# Substitutions in a minibinder against a YCII-related domain-containing protein

The target is a YCII-related domain-containing protein from Pseudomonadota.

Target sequence: MSNTPEHAVIVHFNYGSTDLQRLFALEDELEQAISIADAGEFDGNEVATDGSDGYLYMYGPDADKLFAAVEPVLQSSSFMAGATVTKRYGPPEDGIRKSVVKIAP

Starting binder sequence: QKYPFTPEEAREFAERLAQFLRLAAPILKHRGYSPEEQVEILEELARAALEPPDPNDSLRYVRIPRKKQ

Computed backbone of the complex, before any changes:
């Protein structure tokens, strides 16, 4: 059917709540931004059961294009302040090139 | 196969499993899974939580498999 994207944008964020409604709203915005830019797909999350932190997983053919599509959405969210974004420039193999960016407070 | 649960460990595991399932349910609803898919996924998550190597560590994060296309 379609090719599997090889690049990733992975966000590690602090959250501080077990009420996921703010996270869901952000994820819906991310999915929309990625779709509008035709930059890949929003894959999902991993959330701590105690509400401390989580991960967002996004994939596409070009991690820089994908991050450019999602960066404004991440910056607009108060709970993404200080989050660590990893751009992975290829499949998840040892030695694959990555770039790490913090979302400014 | 550690036989295992002292009463304190059983209580801790039950509390963590309840908290895990409390988070899994809204995630499933937000993703739009059908009721049948939700039951399948919750059963799989509960079964996996009882497997080694560390049942409490397996409950530390909720990650739900991506829906098939």
């Amino acid at each position: 059917m379609s090719n599997t994207p090889e690049h990733a944008v992975i966000v590690h964020f602090n959250y501080g709540s077990t009420d996921l409604q703010r996270l869901f709203a952000l994820e819906d915005e991310l999915e929309q931004a990625i779709s509008i830019a035709d930059a890949g797909e929003f894959d999902g999350n991993e959330v701590a059961t105690d509400g401390s932190d989580g991960y967002l997983y996004m994939y596409g053919p070009d991690a820089d294009k994908l991050f450019a599509a999602v960066e404004p959405v991440l910056q607009s969210s108060s709970f993404m302040a200080g989050a660590t974004v990893t751009k992975r420039y290829g499949p998840p193999e040892d030695g694959i090139r990555k770039s790490v960016v913090k979302i400014a407070p | 196969q550690k036989y295992p649960f002292t009463p304190e460990e059983a209580r801790e595991f039950a509390e963590r499993l309840a908290q895990f399932l409390r988070l899994a349910a809204p995630i499933l609803k937000h993703r739009g899974y059908s009721p049948e898919e939700q039951v399948e996924i919750l059963e799989e998550l509960a079964r996996a939580a009882l497997e080694p190597p560390d049942p409490n560590d397996s409950l530390r994060y909720v990650r739900i498999p991506r829906k098939k296309q």

Every structure and binding outcome here is a computed prediction, and nothing has been measured.

## Q19V, I27F and L59A

In the starting design, which is the first parent, binder Gln19 and the Leu59 backbone hydrogen-bond to target Thr49, while binder Ile27 rests against target Leu20 and Phe24. The predicted outcome of Q19V, I27F and L59A is a large loss of binding. The variant has no reliable bound position. Phenylalanine may crowd the hydrophobic patch, and valine lacks glutamine's hydrogen-bonding amide, but these effects cannot be separated.

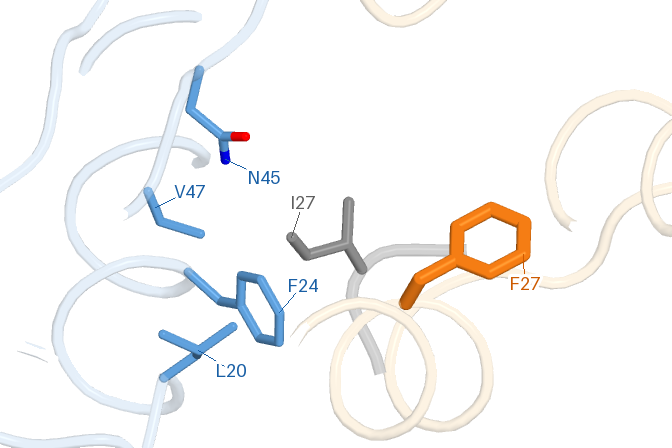
I27F is overlaid on the parent's pose near target Leu20 and Phe24, with the old side chain gray, the new one orange and target residues blue. Here and below, any dashes link polar atoms that lie close in one sampled model; only those that persist from model to model count as bonds in the text.

## H30A, R31L and Q69R

On the binder's first helix, His30 contacts target Phe24 and hydrogen-bonds to Asp28, and Arg31 grazes target Gly44 and Asn45. The binder's terminal Gln69 has no lasting contact. In the prediction, H30A, R31L and Q69R strongly disfavor complex formation, leaving the binder's placement uncertain. Removing polar groups beside an acidic surface may contribute.

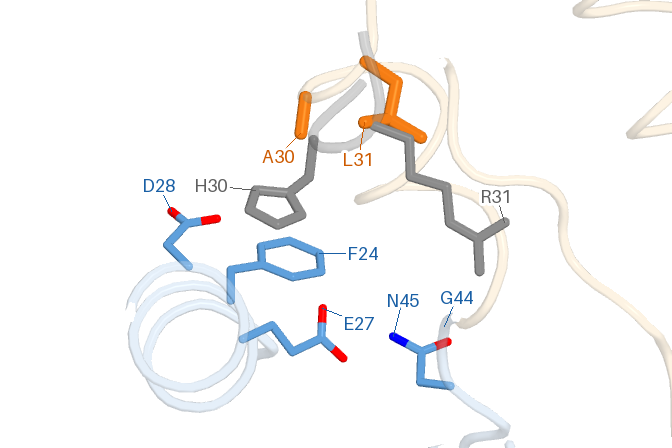
H30A and R31L are overlaid on the parent's pose near target Phe24, Glu27, Asp28 and Asn45.

## P26V, H30W and R63H

Binder Pro26 and His30 lie against target Phe24, and binder loop residue Arg63 lies against target Glu46. Together, P26V, H30W and R63H amount to a predicted downgrade in binding.

The new side chains keep those contacts, but the hydrogen bond to target Asp28 disappears. Binder Arg31 gains a salt bridge to target Glu27, and binder Arg66 switches its salt bridge from target Asp43 to Glu31. The new pairings apparently fail to compensate, although no single substitution can be blamed.

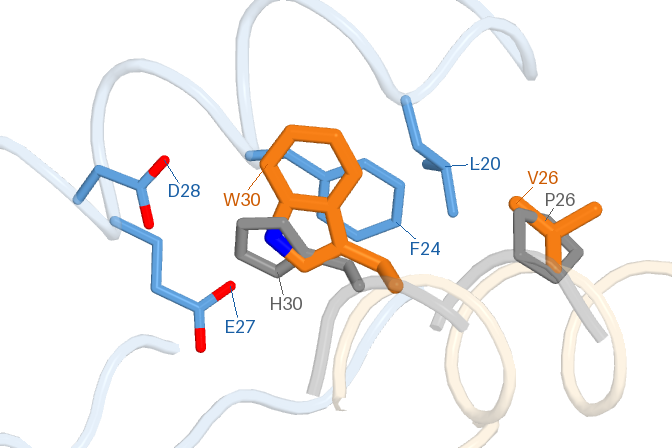
H30W and P26V are shown with target Leu20, Phe24, Glu27 and Asp28.

## I27N

I27N places a polar amide where the binder's isoleucine meets target Leu20 and Phe24. The substitution appears inconsequential for predicted binding, and the parent is retained.

Binder Asn27 still touches both residues and adds hydrogen bonds to the target backbone at Thr18 and Leu20. The helix's contacts shift: binder His30 leaves target Phe24 and Asp28 for Gln21, and Phe24 meets binder Arg31 while losing Pro26. The gains plausibly balance the losses.

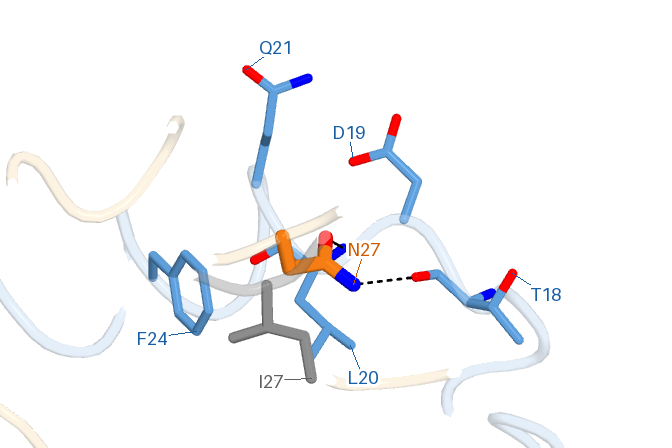
I27N is shown near target Thr18, Leu20, Gln21 and Phe24, with the parent overlaid on the variant's pose.

## L23F, L59M and R63K

Binder Leu23, on the first helix, sits among target Thr18, Leu20 and Thr49. The binder's Leu59 backbone bonds to target Thr49, and its Arg63 touches target Glu46. With L23F, L59M and R63K, the variant is predicted to bind far more loosely than the parent. No dependable interface emerges. An aromatic ring may fit poorly in the space around position 23, though the other substitutions could also matter.

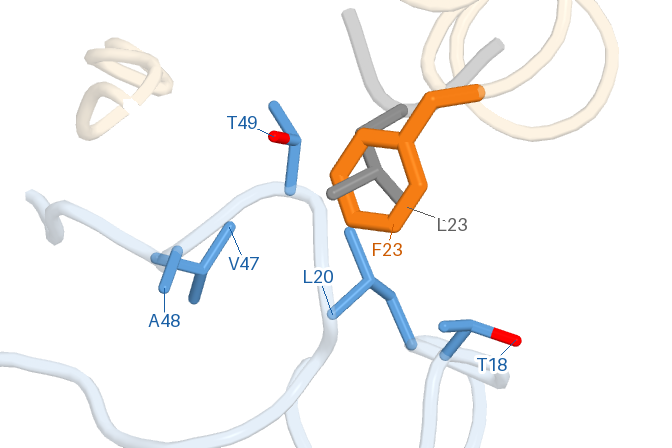
L23F is shown with target Thr18, Leu20, Val47 and Thr49.

## Q69A

Q69A shortens the binder's last residue, which has no persistent partner on the target. The predicted binding verdict is neutral, and the substitution is not kept. Alanine likewise stays free of the target, as expected outside the interface. Binder Arg66 loses its hydrogen bond to the backbone of target Asp43 at no evident cost.

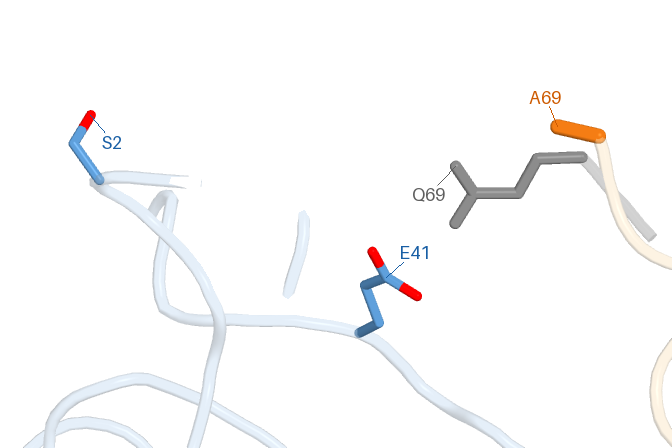
Q69A is shown with target Ser2 and Glu41.

## H30I, Y61D and Q69R

Binder loop residue Tyr61 lies across target Glu46, Val47, Ala48, Asp53 and Tyr55, hydrogen-bonding to Asp53. Y61D comes with H30I, at the contact with target Phe24 and Asp28, and with Q69R at the free terminus. The computed outcome is a large loss of binding, without a well-defined complex. An aspartate near target Glu46 and Asp53 could be repelled, but its effect is not isolated.

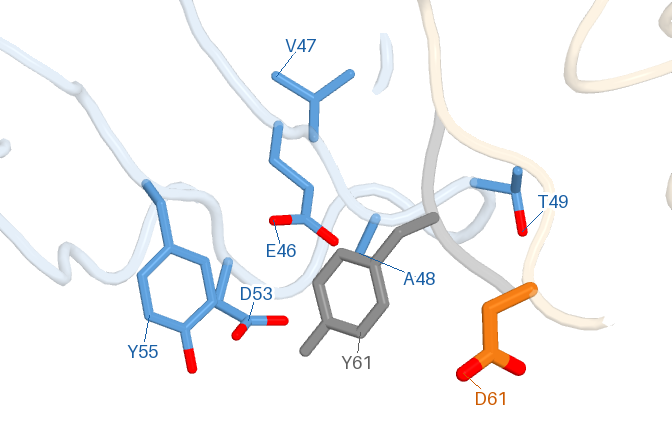
Y61D is overlaid on the parent's pose near target Glu46, Asp53 and Tyr55.

## F20I, I27H and R66P

Binder Phe20 touches target Thr49, and binder Ile27 touches target Leu20 and Phe24. Binder Arg66 forms a salt bridge with target Asp43 and hydrogen-bonds to the backbone there and at Phe42. F20I, I27H and R66P are predicted to disfavor complex formation. The new contacts cannot be assigned with confidence. Proline cannot supply arginine's charge or hydrogen bonds, which is one possible cause.

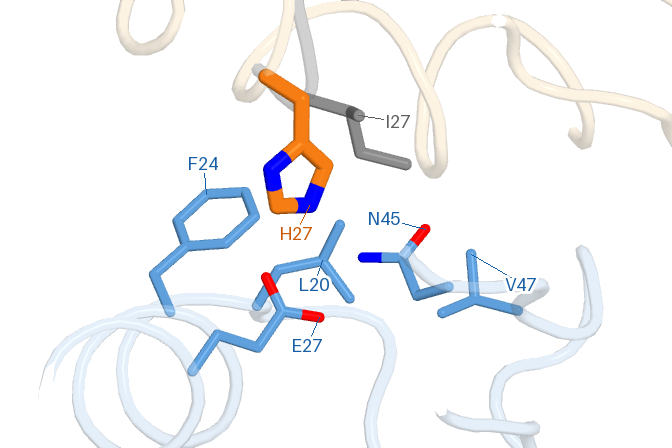
I27H is overlaid on the parent's pose near target Leu20, Phe24 and Glu27.

## R16A, R60H and Y61L

Binder Arg16 has no stable target contact, Arg60 in the third helix bonds through its backbone to target Thr49, and Tyr61 covers the target strand from Glu46 to Ala48. R16A, R60H and Y61L represent a large downgrade in modelled binding. The variant cannot be placed reliably, so contacts offer no explanation.

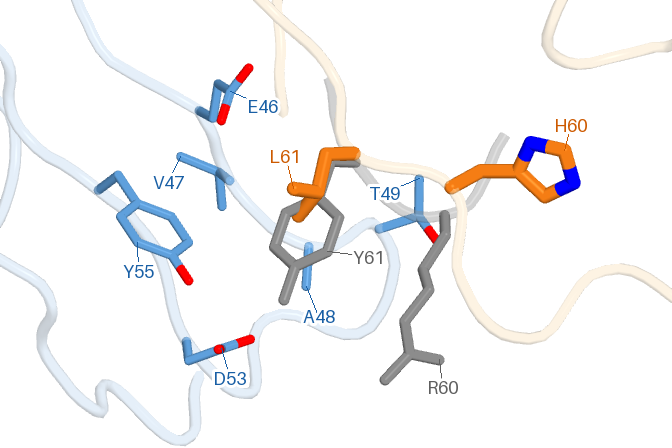
Y61L and R60H are shown with target Glu46, Thr49, Asp53 and Tyr55.

## L23S

L23S alone replaces the binder leucine nestled among target Thr18, Leu20 and Thr49. It appears detrimental to predicted binding, and the bound arrangement becomes uncertain. Small, polar serine probably cannot fill the space or provide the hydrophobic surface that leucine does.

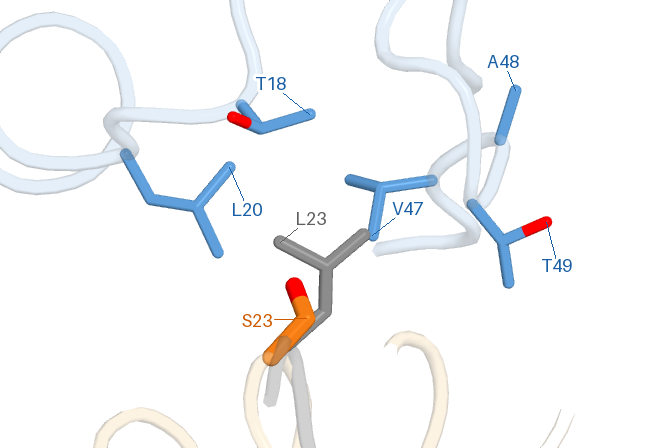
L23S is overlaid on the parent's pose near target Thr18, Leu20 and Thr49.

## P26A

P26A replaces a proline within the binder's first helix, where it touches target Phe24. The variant is predicted to bind far more tightly than the parent and becomes the new parent.

Binder Ala26 keeps the contact with target Phe24, while binder Phe20 eases away from target Thr49, so contacts do not explain the gain. Proline lacks the backbone NH needed for helical hydrogen bonding, whereas alanine strongly favors helices. A more regular helix may present the neighboring side chains better. Valine also removed this proline, but it favors helices less and came with other substitutions.

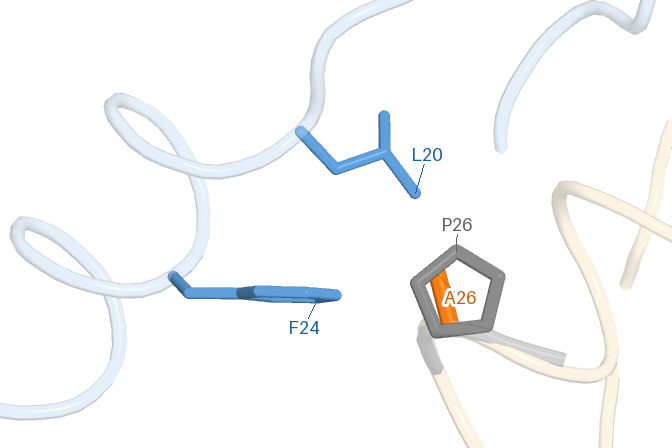
P26A is shown with target Leu20 and Phe24.

## F20W, R31K and Y61A

In the new parent, binder Phe20 only brushes target Thr49, and binder Arg31 brushes target Gly44 and Asn45. Binder Tyr61 retains its broad contact and its hydrogen bond to target Asp53. For F20W, R31K and Y61A, the predicted binding verdict is favorable, and all three are carried forward with P26A.

Binder Trp20 remains peripheral, Lys31 hydrogen-bonds to the backbone of target Asp43, and the Ala61 backbone bonds to target Thr49. Binder Arg66 gains a salt bridge to target Glu6 and contact with Tyr59. The tyrosine ring is therefore dispensable in this setting. A small, neutral residue may let the loop settle more easily than aspartate or leucine would, but credit belongs to the combination.

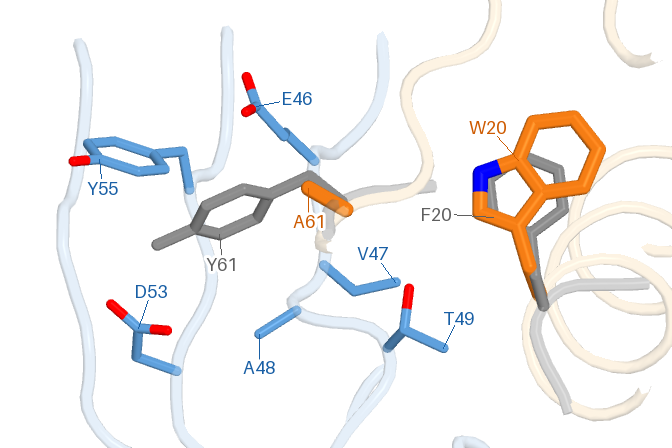
Y61A and F20W are shown with target Glu46, Thr49, Asp53 and Tyr55.

## R63Q

R63Q removes the charge from a binder loop residue that now lies against target Glu46 and Tyr57. The predicted outcome is a loss of binding. Glutamine keeps the contact with target Glu46 but loses Tyr57. Binder Arg60 and Arg66 gain salt bridges to target Glu46 and Asp43, respectively, without restoring predicted binding. Arginine's reach and charge probably suit this acidic and aromatic surface better.

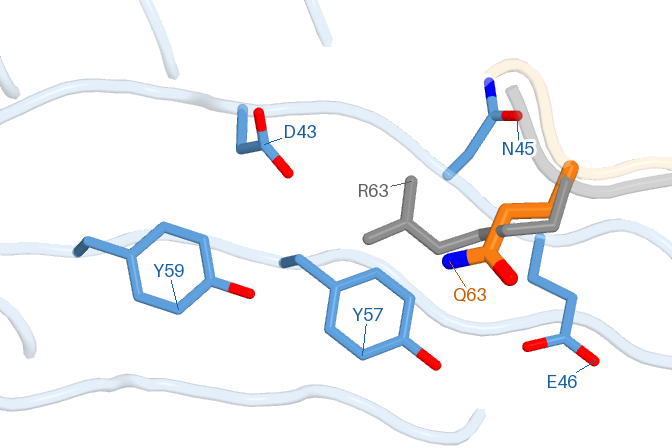
R63Q is shown with target Glu46, Tyr57 and Tyr59.

## L59R

L59R introduces a charge in the binder's third helix, at a residue that engages target Thr49 only through its backbone. The substitution is predicted to strongly disfavor complex formation, and no trustworthy pose results. Arginine could make the same backbone bond, so that contact does not explain the loss. Leucine may instead support the binder's own fold.

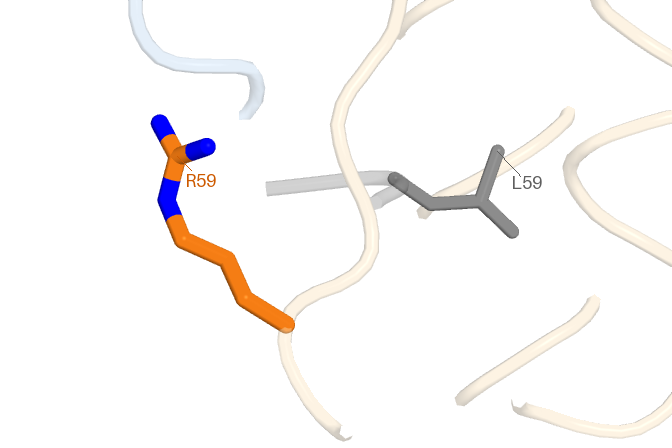
L59R is overlaid on the parent's pose, with no target residue near enough to draw.

## I64E

I64E puts a carboxylate in the binder's loop, where isoleucine only skims target Asn45. It appears highly detrimental to predicted binding. Binder Glu64 forms hydrogen bonds with the backbone of target Asn45, but binder Arg66 loses its interactions with target Glu6 and Tyr59. Negative charge near this acidic stretch of the target may displace the binder's tail, outweighing the added bonds.

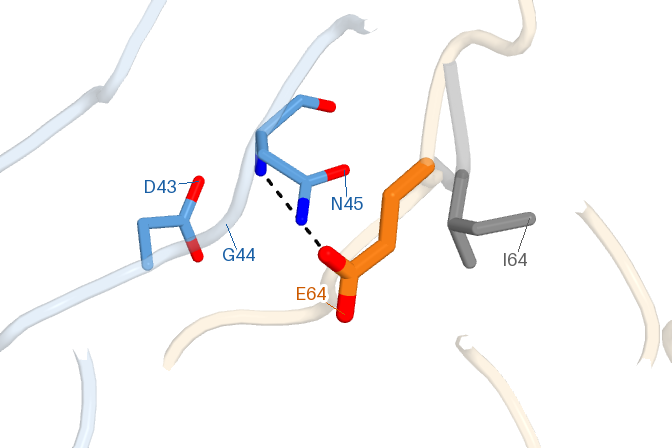
I64E is shown with target Asp43, Gly44 and Asn45.

## L23H

L23H substitutes a polar ring for the binder leucine that contacts target Leu20 and Thr49. The variant is expected to bind far more loosely than the parent.

Histidine keeps both contacts, and binder Arg60 gains a salt bridge to target Asp53. However, binder Gln19 and Arg22 lose target Thr18, and binder Ile27 loses target Leu20. The ring may disturb the seating of the helix. Together with the serine and phenylalanine variants, this suggests a preference for leucine's aliphatic shape.

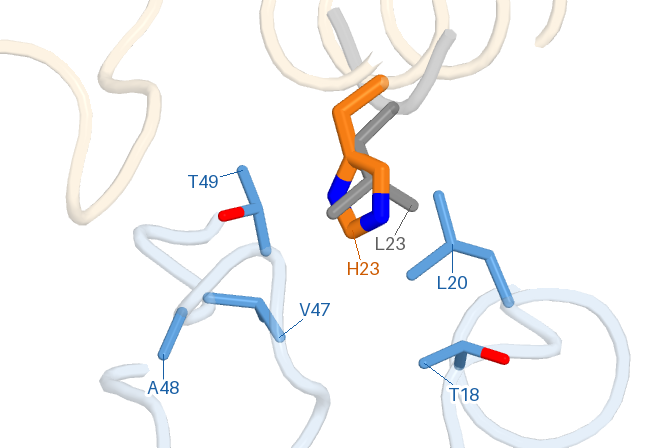
L23H is shown with target Thr18, Leu20 and Thr49.

## W20Y, H30V and R66K

Binder Trp20 lightly touches target Thr49, and binder His30 engages target Phe24 and Asp28. Binder Arg66 forms salt bridges with target Glu6 and Glu41 while resting on Asp43 and Tyr59. W20Y, H30V and R66K amount to a large predicted downgrade in binding, with no clear docking position. Valine cannot reproduce histidine's hydrogen bond, and lysine may bridge carboxylates less well than arginine, but neither effect is tested alone.

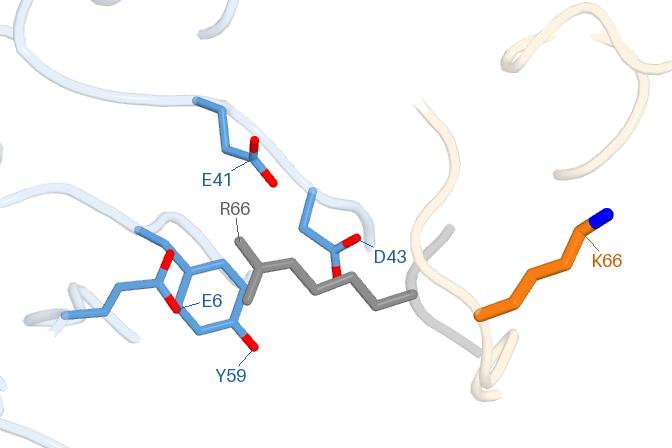
R66K is overlaid on the parent's pose near target Glu6, Glu41, Asp43 and Tyr59.

## F20W, P26A, R31K and Y61A combined

The best design carries P26A together with F20W, R31K and Y61A. It is predicted to bind far better than the starting design, and its interface is modelled with confidence.

Final sequence: QKYPFTPEEAREFAERLAQWLRLAAAILKHKGYSPEEQVEILEELARAALEPPDPNDSLRAVRIPRKKQ

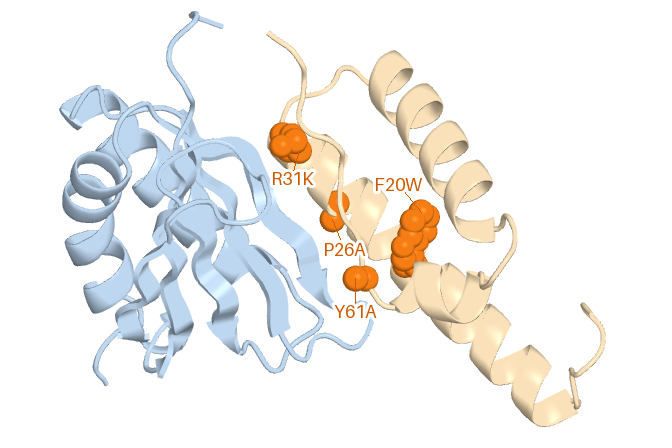
The final complex is shown with the target pale blue, the binder pale orange and the side chains changed from the start as orange spheres.

The predictions favor a binder helix laid against target Thr18, Leu20 and Phe24. On that helix they favor leucine at 23 and, most clearly, alanine in place of proline at 26. Binder Ile27 covers the hydrophobic patch, although asparagine is tolerated in the starting design. Binder Gln19, Arg22, His30 and Lys31 line the polar edges. Every variant replacing His30 fares worse, but each also carries other substitutions.

The predictions also favor backbone hydrogen bonding from binder residues 59 to 62 onto target Val47 and Thr49, with leucine retained at 59 and alanine sufficient at 61 alongside Trp20 and Lys31. Farther along, long, positive side chains suit the acidic and aromatic surface: binder Arg63 at target Glu46 and Tyr57, and binder Arg66 at target Glu6, Glu41 and Tyr59. In the binder, the predictions disfavor small or polar residues at 23, arginine at 59, glutamine at 63 and glutamate at 64.